# Designing a minibinder against an archaeal transcriptional regulator

The target is a transcriptional regulator from Archaea.

Target sequence: MDTKTITKPKLTMEAYMELSKKWAVFLLKDMFLGAKRFNDFLEVHPEISNRVLSDQLKGLEKYGYIKKIIVSTTPLKAEYELDELGLSLNKMLYEKAMWAIKHGLGSRNDNYFKGKDIEKAFGIKK

Starting binder: DLTDEQQQIALDAMVKYGGIGELEYFKNGFSPAFHKEMVEEMAAVYKANGFSDEFIEKFRKANQ

Folding the sequences together gives this model.
Amino acid sequence: MDTKTITKPKLTMEAYMELSKKWAVFLLKDMFLGAKRFNDFLEVHPEISNRVLSDQLKGLEKYGYIKKIIVSTTPLKAEYELDELGLSLNKMLYEKAMWAIKHGLGSRNDNYFKGKDIEKAFGIKK
Amino acid sequence: DLTDEQQQIALDAMVKYGGIGELEYFKNGFSPAFHKEMVEEMAAVYKANGFSDEFIEKFRKANQ
């Protein structure tokens, strides 16, 4: 039966293994910051191949971090949204983002956060 | 499945070693050798904290 609507999401061993994969945390942070289409992720992370990105997104969907939404079928176009488990990581991912900003990480990091309200993006209140 | 304590230990390791990896990624881009080193550092944390060999091997496989 479905337990996701009654209690806050639980991080199972299998869900943790998916979160631990090379790109998972980066992709989830991207989505908090507004990425929602496959190409948005490629633009931010030019090192990731189409195959690896596709596999990582499928895994994140399988374990409840994200959900895929079909926005067109001619041509087929999809967008991704954070789902319950992904949203539950907002504070951890916010703290990692703030840590990176504080330590003045390179020009890539500067572009990545430029013009973004980080607290609003991660839903940090009070 | 993970106990609450194991989950906290696992998440803490991800914050620490993921943070070190993130710093390296933003400064120098992705390095497979450095990533492998971080995977083994995290595996050592799991071993030291009584996580099962099954957990550790699944972790390595997920990050190969």
């Amino acid at each position: 039966m479905d337990t996701k609507t009654i209690t806050k999401p639980k991080l199972t061993m299998e869900a943790y293994m998916e979160l631990s994969k090379k790109w998972a945390v980066f992709l989830l942070k991207d989505m908090f910051l507004g990425a929602k289409r496959f190409n948005d992720f490629l633009e931010v992370h030019p090192e990731i191949s189409n195959r690896v990105l596709s596999d990582q997104l499928k895994g994140l969907e399988k374990y409840g971090y994200i959900k895929k939404i079909i926005v067109s079928t001619t041509p087929l176009k999809a967008e991704y949204e954070l789902d319950e488990l992904g949203l539950s990581l907002n504070k951890m991912l916010y703290e990692k983002a703030m840590w990176a900003i504080k330590h003045g990480l390179g020009s890539r990091n500067d572009n990545y956060f430029k013009g973004k309200d980080i607290e609003k993006a991660f839903g940090i209140k009070k | 499945d993970l106990t609450d304590e194991q989950q906290q230990i696992a998440l803490d390791a991800m914050v620490k070693y993921g943070g070190i990896g993130e710093l390296e990624y933003f400064k120098n881009g992705f390095s497979p050798a450095f990533h492998k080193e971080m995977v083994e550092e995290m595996a050592a944390v799991y071993k030291a904290n009584g996580f099962s060999d099954e957990f550790i091997e699944k972790f390595r496989k997920a990050n190969q």

All structures and binding changes described here are computational predictions, not experimental observations.

## Q7W

What happens when Q7, in the binder's first helix, becomes tryptophan?

Q7W is computed to be favorable and is carried forward. Glutamine rests against only the target's L11, whereas tryptophan also reaches A15 and Y16, so its broad ring probably covers more nonpolar surface. Nearby, binder L2 gains a backbone hydrogen bond to target L11, and the binder's own L11 moves over to target L89 and M92.

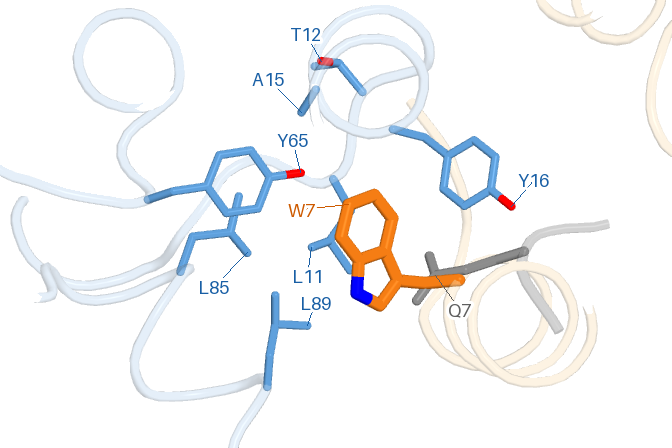
Q7W near target L11, A15 and Y16, with the old side chain in gray, the new one in orange and target residues in blue. Here and below, any dashes link polar atoms that lie close in one sampled model; some don't hold up in repeat predictions, and the text doesn't count them.

## G19A

What does a methyl group do at position 19 of the first helix?

G19A is computed to be unfavorable, and glycine stays. Alanine turns a faint contact with the target's W99 into a firmer one and usually suits a helix, so the contacts do not explain this result.

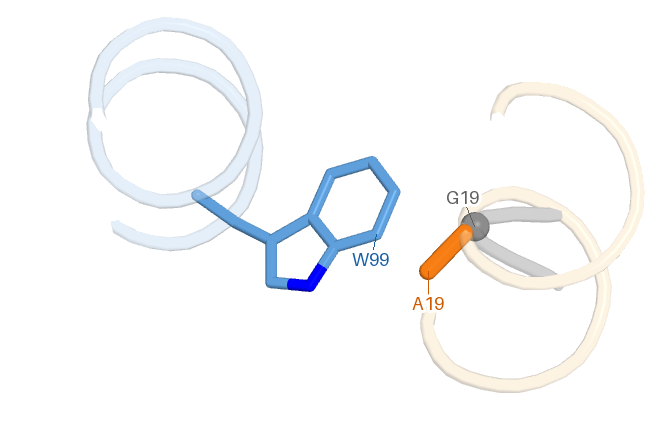
G19A beside target W99.

## E22N

How does asparagine compare with glutamate farther along this helix?

The mutation E22N is computed to be unfavorable and is dropped. Glutamate lies against the target's F26 and forms a salt bridge with K96. The shorter, neutral asparagine only grazes them, which suggests that reach and negative charge are useful here.

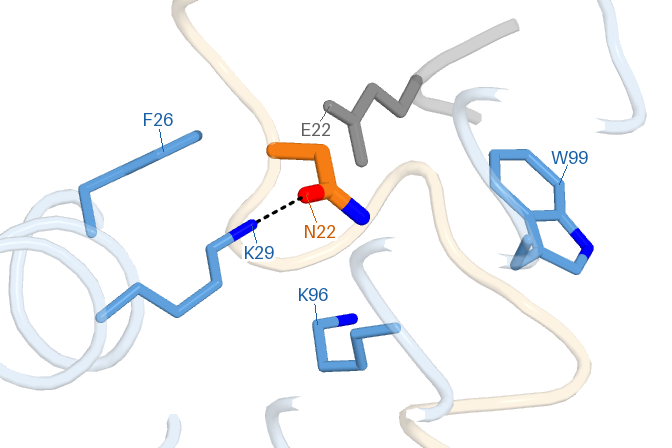
E22N near target F26, K29, K96 and W99, with the old binder overlaid on the new pose.

## L23Y+M42G+Y46K+K58Q

What comes of changing all three binder helices at once?

L23Y+M42G+Y46K+K58Q is computed to be strongly unfavorable and is discarded. The mutant cannot be placed reliably on the target. Beforehand, binder L23 meets target W99 and H103, M42 brushes Y16, Y46 hydrogen-bonds to Y16, and K58 pairs with E14. Any of these may be disturbed, and glycine could also loosen the second helix, but no single cause can be identified.

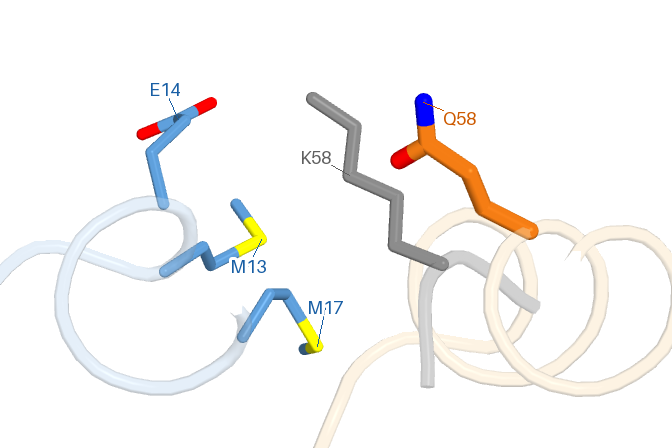
K58Q near target M13, E14 and M17, with the mutant overlaid on the earlier design's pose.

## L2V

Does it matter whether the binder's opening loop carries leucine or valine?

L2V is computed to be about neutral, so leucine remains. Valine loses both the side-chain contact and the backbone hydrogen bond with target L11. Binder W7 gives up target A15 but picks up T12, M13 and a hydrogen bond to the L11 backbone, which may compensate.

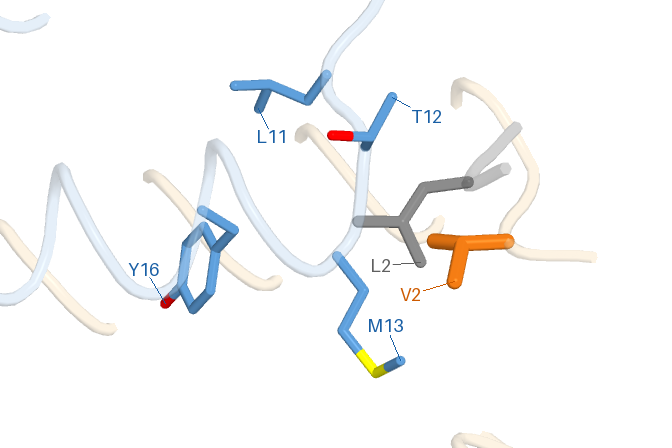
L2V near target L11, T12, M13 and Y16.

## Y46F

What is the effect of removing the hydroxyl from Y46 in the second helix?

Y46F is computed to be favorable and joins Q7W in the best design so far. The hydrogen bond to the target's Y16 disappears, but the ring still lies against that residue, and binder W7 gains contact with target L85. The site seems to value a nonpolar ring more than the hydroxyl, which may cost more to strip of water than its bond repays.

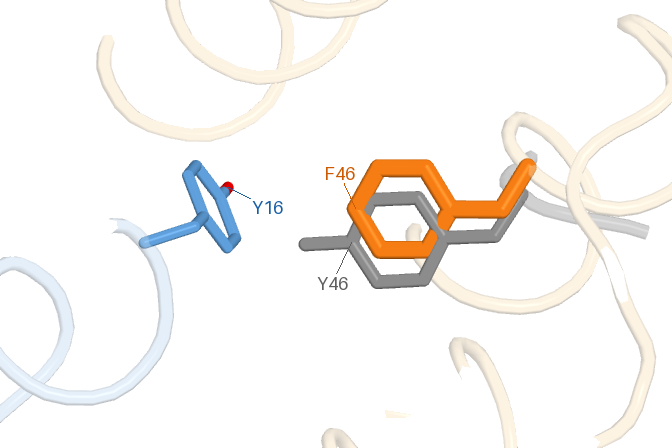
Y46F beside target Y16.

## V15A+E54D+F59L+A62T

How does the binder respond to one mutation in its first helix and three in its third?

V15A+E54D+F59L+A62T is computed to be unfavorable and is not kept. The smaller side chains lose reach: A15 retains target M92 but not K96, D54 only skims M13, and L59 retains M17 but not Y16. Binder T62 adds target K21. Thinner packing is a plausible explanation, though the effects cannot be separated.

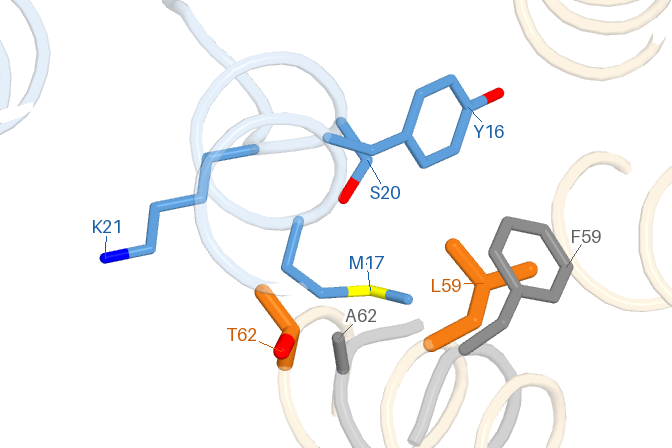
F59L and A62T near target Y16, M17, S20 and K21.

## V15W

What if position 15 of the first helix carries tryptophan?

V15W is computed to be strongly unfavorable, so valine stays. Tryptophan adds the target's E95 and W99 to valine's partners, M92 and K96, but binder M14 loses its contact with M92. The bulky ring may prevent the helix from seating as before, so touching more of the target is no guarantee of improvement.

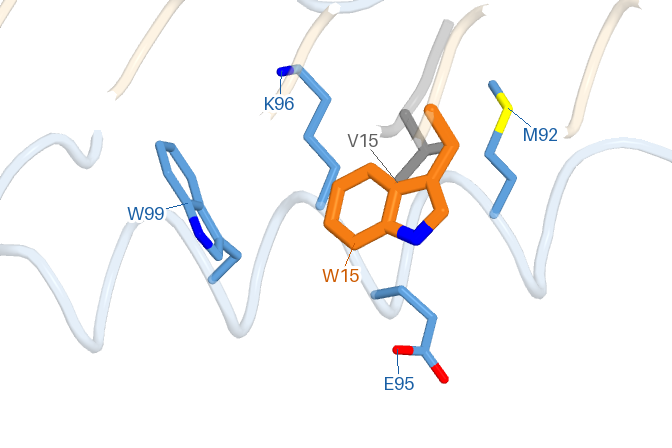
V15W near target M92, E95, K96 and W99.

## F59M

How does methionine fare in place of F59 in the third helix?

This mutant, F59M, is computed to be unfavorable and is set aside. Phenylalanine lies against the target's Y16 and M17, while methionine makes only glancing contact with M17. Binder F46 also loses Y16, and A62 loses M17, suggesting that the rigid ring supports the surrounding packing.

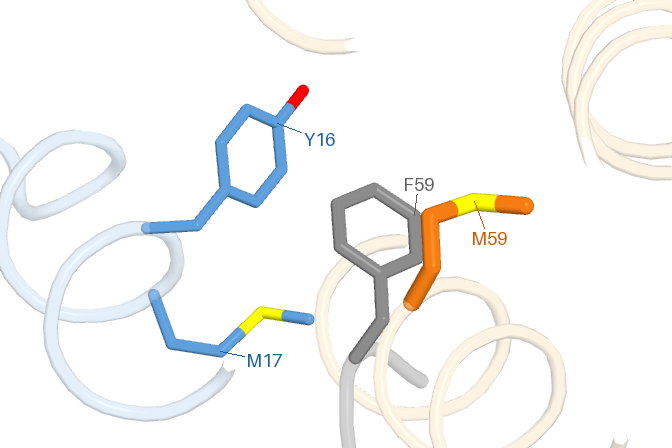
F59M near target Y16 and M17.

## D1E+A10K+F26Y+K58R

What follows when three conservative swaps accompany a lysine at position 10 of the first helix?

D1E+A10K+F26Y+K58R is computed to be highly unfavorable and goes no further. No dependable binding pose emerges. Beforehand, binder D1 has only faint contacts, F26 meets target L105, K58 pairs with E14, and A10 sits against Y16 and accepts its hydrogen bond through the backbone. Lysine might crowd that close approach, but its effect is not isolated.

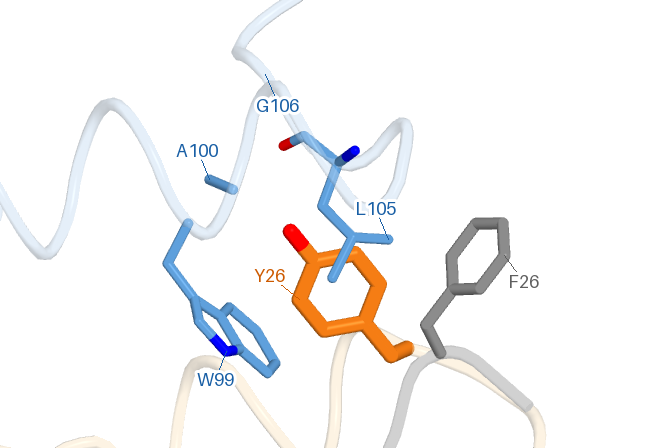
F26Y near target W99, A100, L105 and G106, with the mutant overlaid on the earlier design's pose.

## D1Q+E5K+G19A+N63Q

What happens when G19A is combined with mutations near both ends of the binder?

D1Q+E5K+G19A+N63Q is computed to be favorable, and all four mutations enter the best design so far. Binder Q1 remains at the fringe, and position 5 has no lasting target contact before or after. A19 rests against target W99, and Q63 preserves asparagine's hydrogen bond to S20.

The contacts do not reveal the source of the gain. G19A alone is computed to be unfavorable in an earlier design, so either its effect depends on context or the other mutations outweigh it.

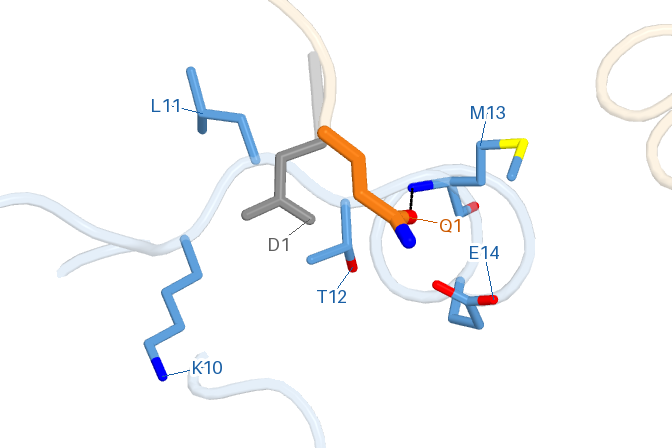
D1Q near target K10, L11, T12, M13 and E14.

## W7Y

How does tyrosine compare with tryptophan at position 7?

W7Y is computed to be unfavorable by a wide margin, and tryptophan is retained. Tyrosine keeps the target's L11 but loses A15, Y16 and L85. Binder L2 also lets go of target L11, and M14 of M92. Like the original glutamine, a single ring appears unable to span this patch.

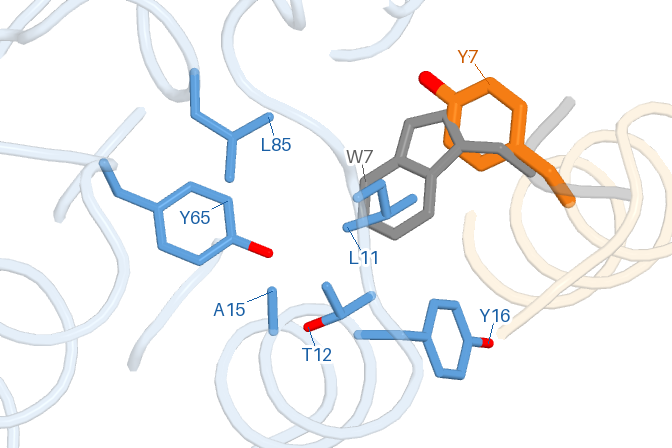
W7Y near target L11, T12, A15, Y16, Y65 and L85.

## L11F+E22M+F26Y+K58R

What do three mutations along the first helix do together with K58R?

L11F+E22M+F26Y+K58R is computed to be strongly unfavorable and is left behind. Binder F11 adds target L11 to its contacts, Y26 keeps L105, and R58 still pairs with E14 while trading M17 for M13. M22 lies against target F26, K29 and K96 but cannot form glutamate's salt bridge. The binder also shifts, detaching its L2 from target L11. The lost charge pair and the shift may both contribute, with no one mutation clearly responsible.

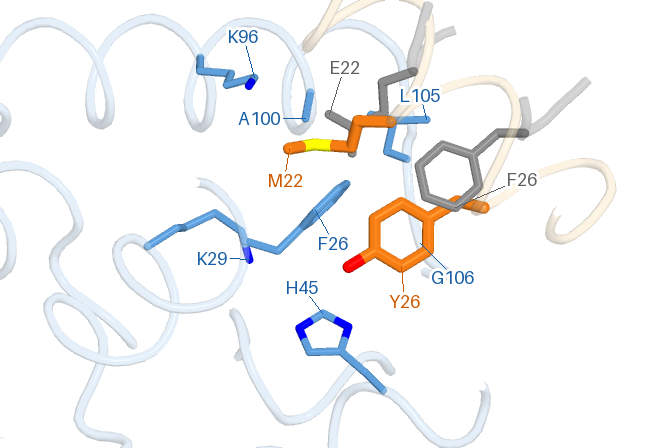
F26Y and E22M near target F26, K29, H45, K96, A100 and L105.

## Q63A

What is the result of shortening Q63, at the end of the third helix, to alanine?

The change Q63A is computed to be highly unfavorable, so glutamine stays. Alanine hardly reaches the target's S20 and has no side-chain group to hydrogen-bond with it. Both asparagine and glutamine make that bond, which probably helps secure this end of the binder.

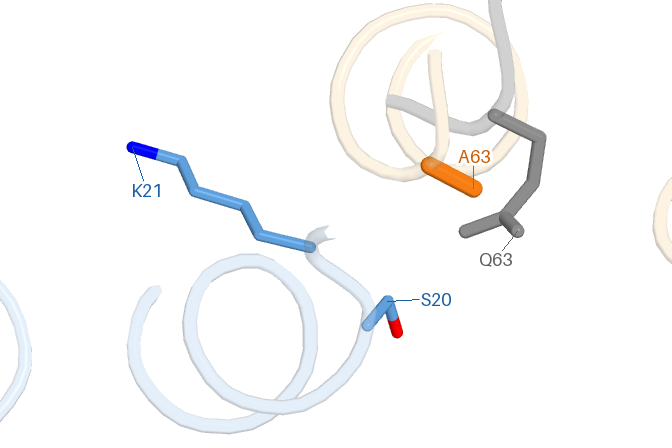
Q63A near target S20 and K21.

## F46M

How does a flexible side chain behave at position 46 of the second helix?

F46M is computed to be strongly unfavorable and is not adopted. Methionine still touches the target's Y16, but the third helix suffers: binder E54 loses target M13, F55 loses M17, and Q63 loses its bond to S20. The ring at 46 may help position that neighboring helix.

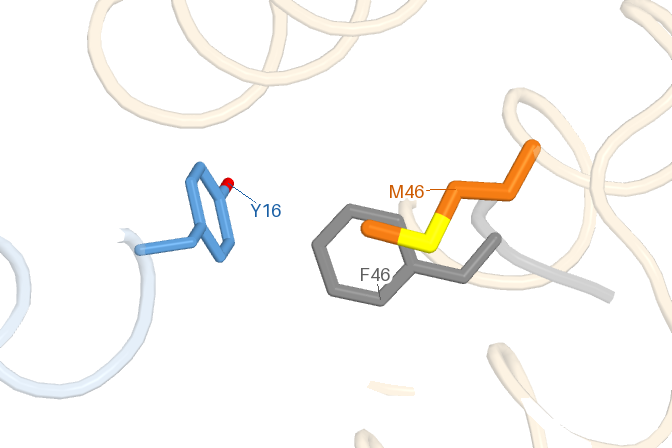
F46M beside target Y16.

## F59L

What does leucine at position 59 do on its own?

Alone, F59L is computed to be very unfavorable, and phenylalanine remains. Leucine loses the target's Y16 and scarcely meets M17, while binder A62 also loses M17. Together with F59M, this suggests that the site needs the ring's size and shape as well as its nonpolar character.

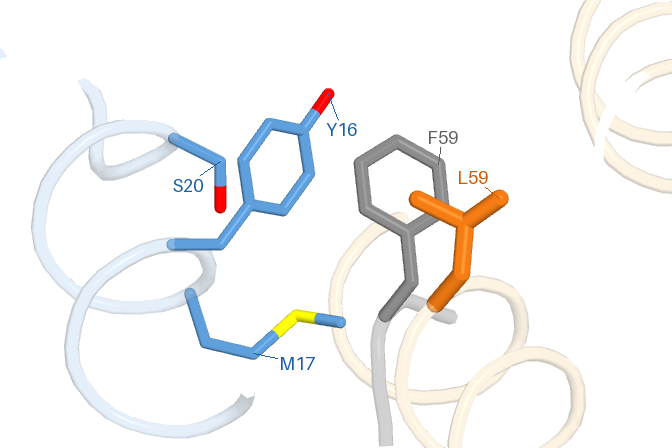
F59L near target Y16, M17 and S20.

## F55Y

What does adding a hydroxyl to F55 in the third helix change?

F55Y is computed to be strongly unfavorable and is dropped. Phenylalanine nestles among the target's M13, Y16 and M17, whereas tyrosine keeps only M13. Binder F59 loses M17 as well. The hydroxyl probably finds too little room or no polar partner here, displacing the ring.

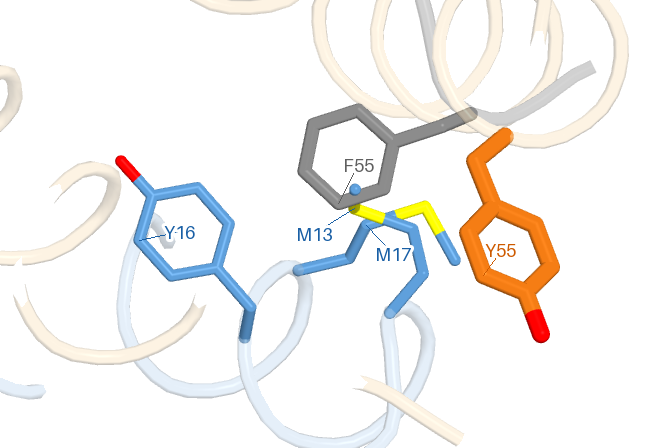
F55Y near target M13, Y16 and M17.

## E22D+L23V+F55Y+K58F

How does F55Y fare alongside K58F and two shorter side chains in the first helix?

E22D+L23V+F55Y+K58F is computed to be highly unfavorable and is not carried forward. Binder D22 loses the salt bridge to target K96, V23 loses W99 and only brushes L105, and Y55 again keeps just M13. F58 lies across target M13, E14 and M17 but cannot pair with E14's charge. F55Y alone carries a large predicted penalty, so the share of the others is unclear.

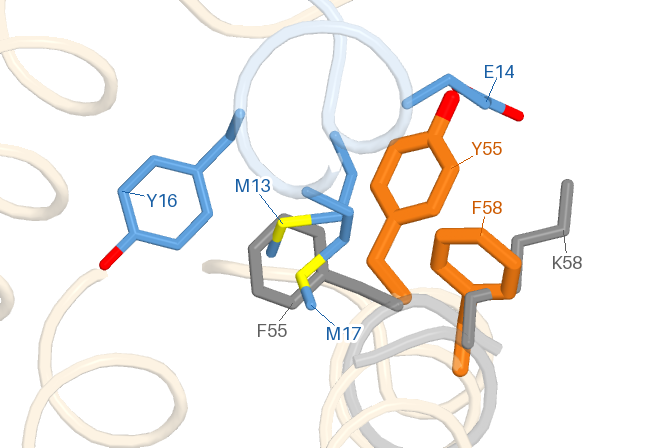
K58F and F55Y near target M13, E14, Y16 and M17.

## The resulting design

The best design overall carries D1Q+E5K+Q7W+G19A+Y46F+N63Q. It is computed to be far more favorable than the starting binder, and its interface is predicted with confidence.

Final binder: QLTDKQWQIALDAMVKYGAIGELEYFKNGFSPAFHKEMVEEMAAVFKANGFSDEFIEKFRKAQQ

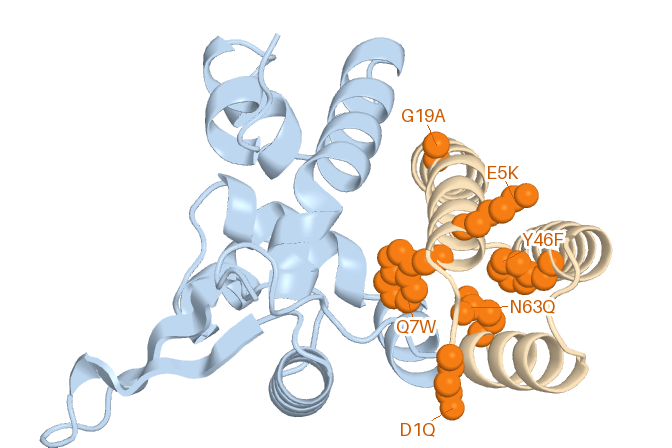
The final complex, with the target in pale blue, the binder in pale orange and side chains that differ from the start as orange spheres.

## What this target wants from a binder

The predictions favor aromatic side chains around the target's Y16. Tryptophan at binder position 7 spans target L11, A15, Y16 and L85, while phenylalanines at 46, 55 and 59 together cover M13, Y16 and M17. Binder A10 and M14 also sit against Y16, though neither is tested alone.

Along the first helix, the favored design uses moderate or small nonpolar side chains: L11 and V15 cover the target's L89 and M92, and A19, L23 and F26 cover W99 and L105. Among polar contacts, the predictions favor glutamate at 22 for target K96 and an amide at 63 for S20. Lysine at 58 pairs with target E14, but its individual value is untested.

The predictions argue against tyrosine at binder positions 7, 46 and 55, methionine at 46 or 59, leucine at 59, tryptophan at 15, and short side chains that give up the polar partners of 22 and 63.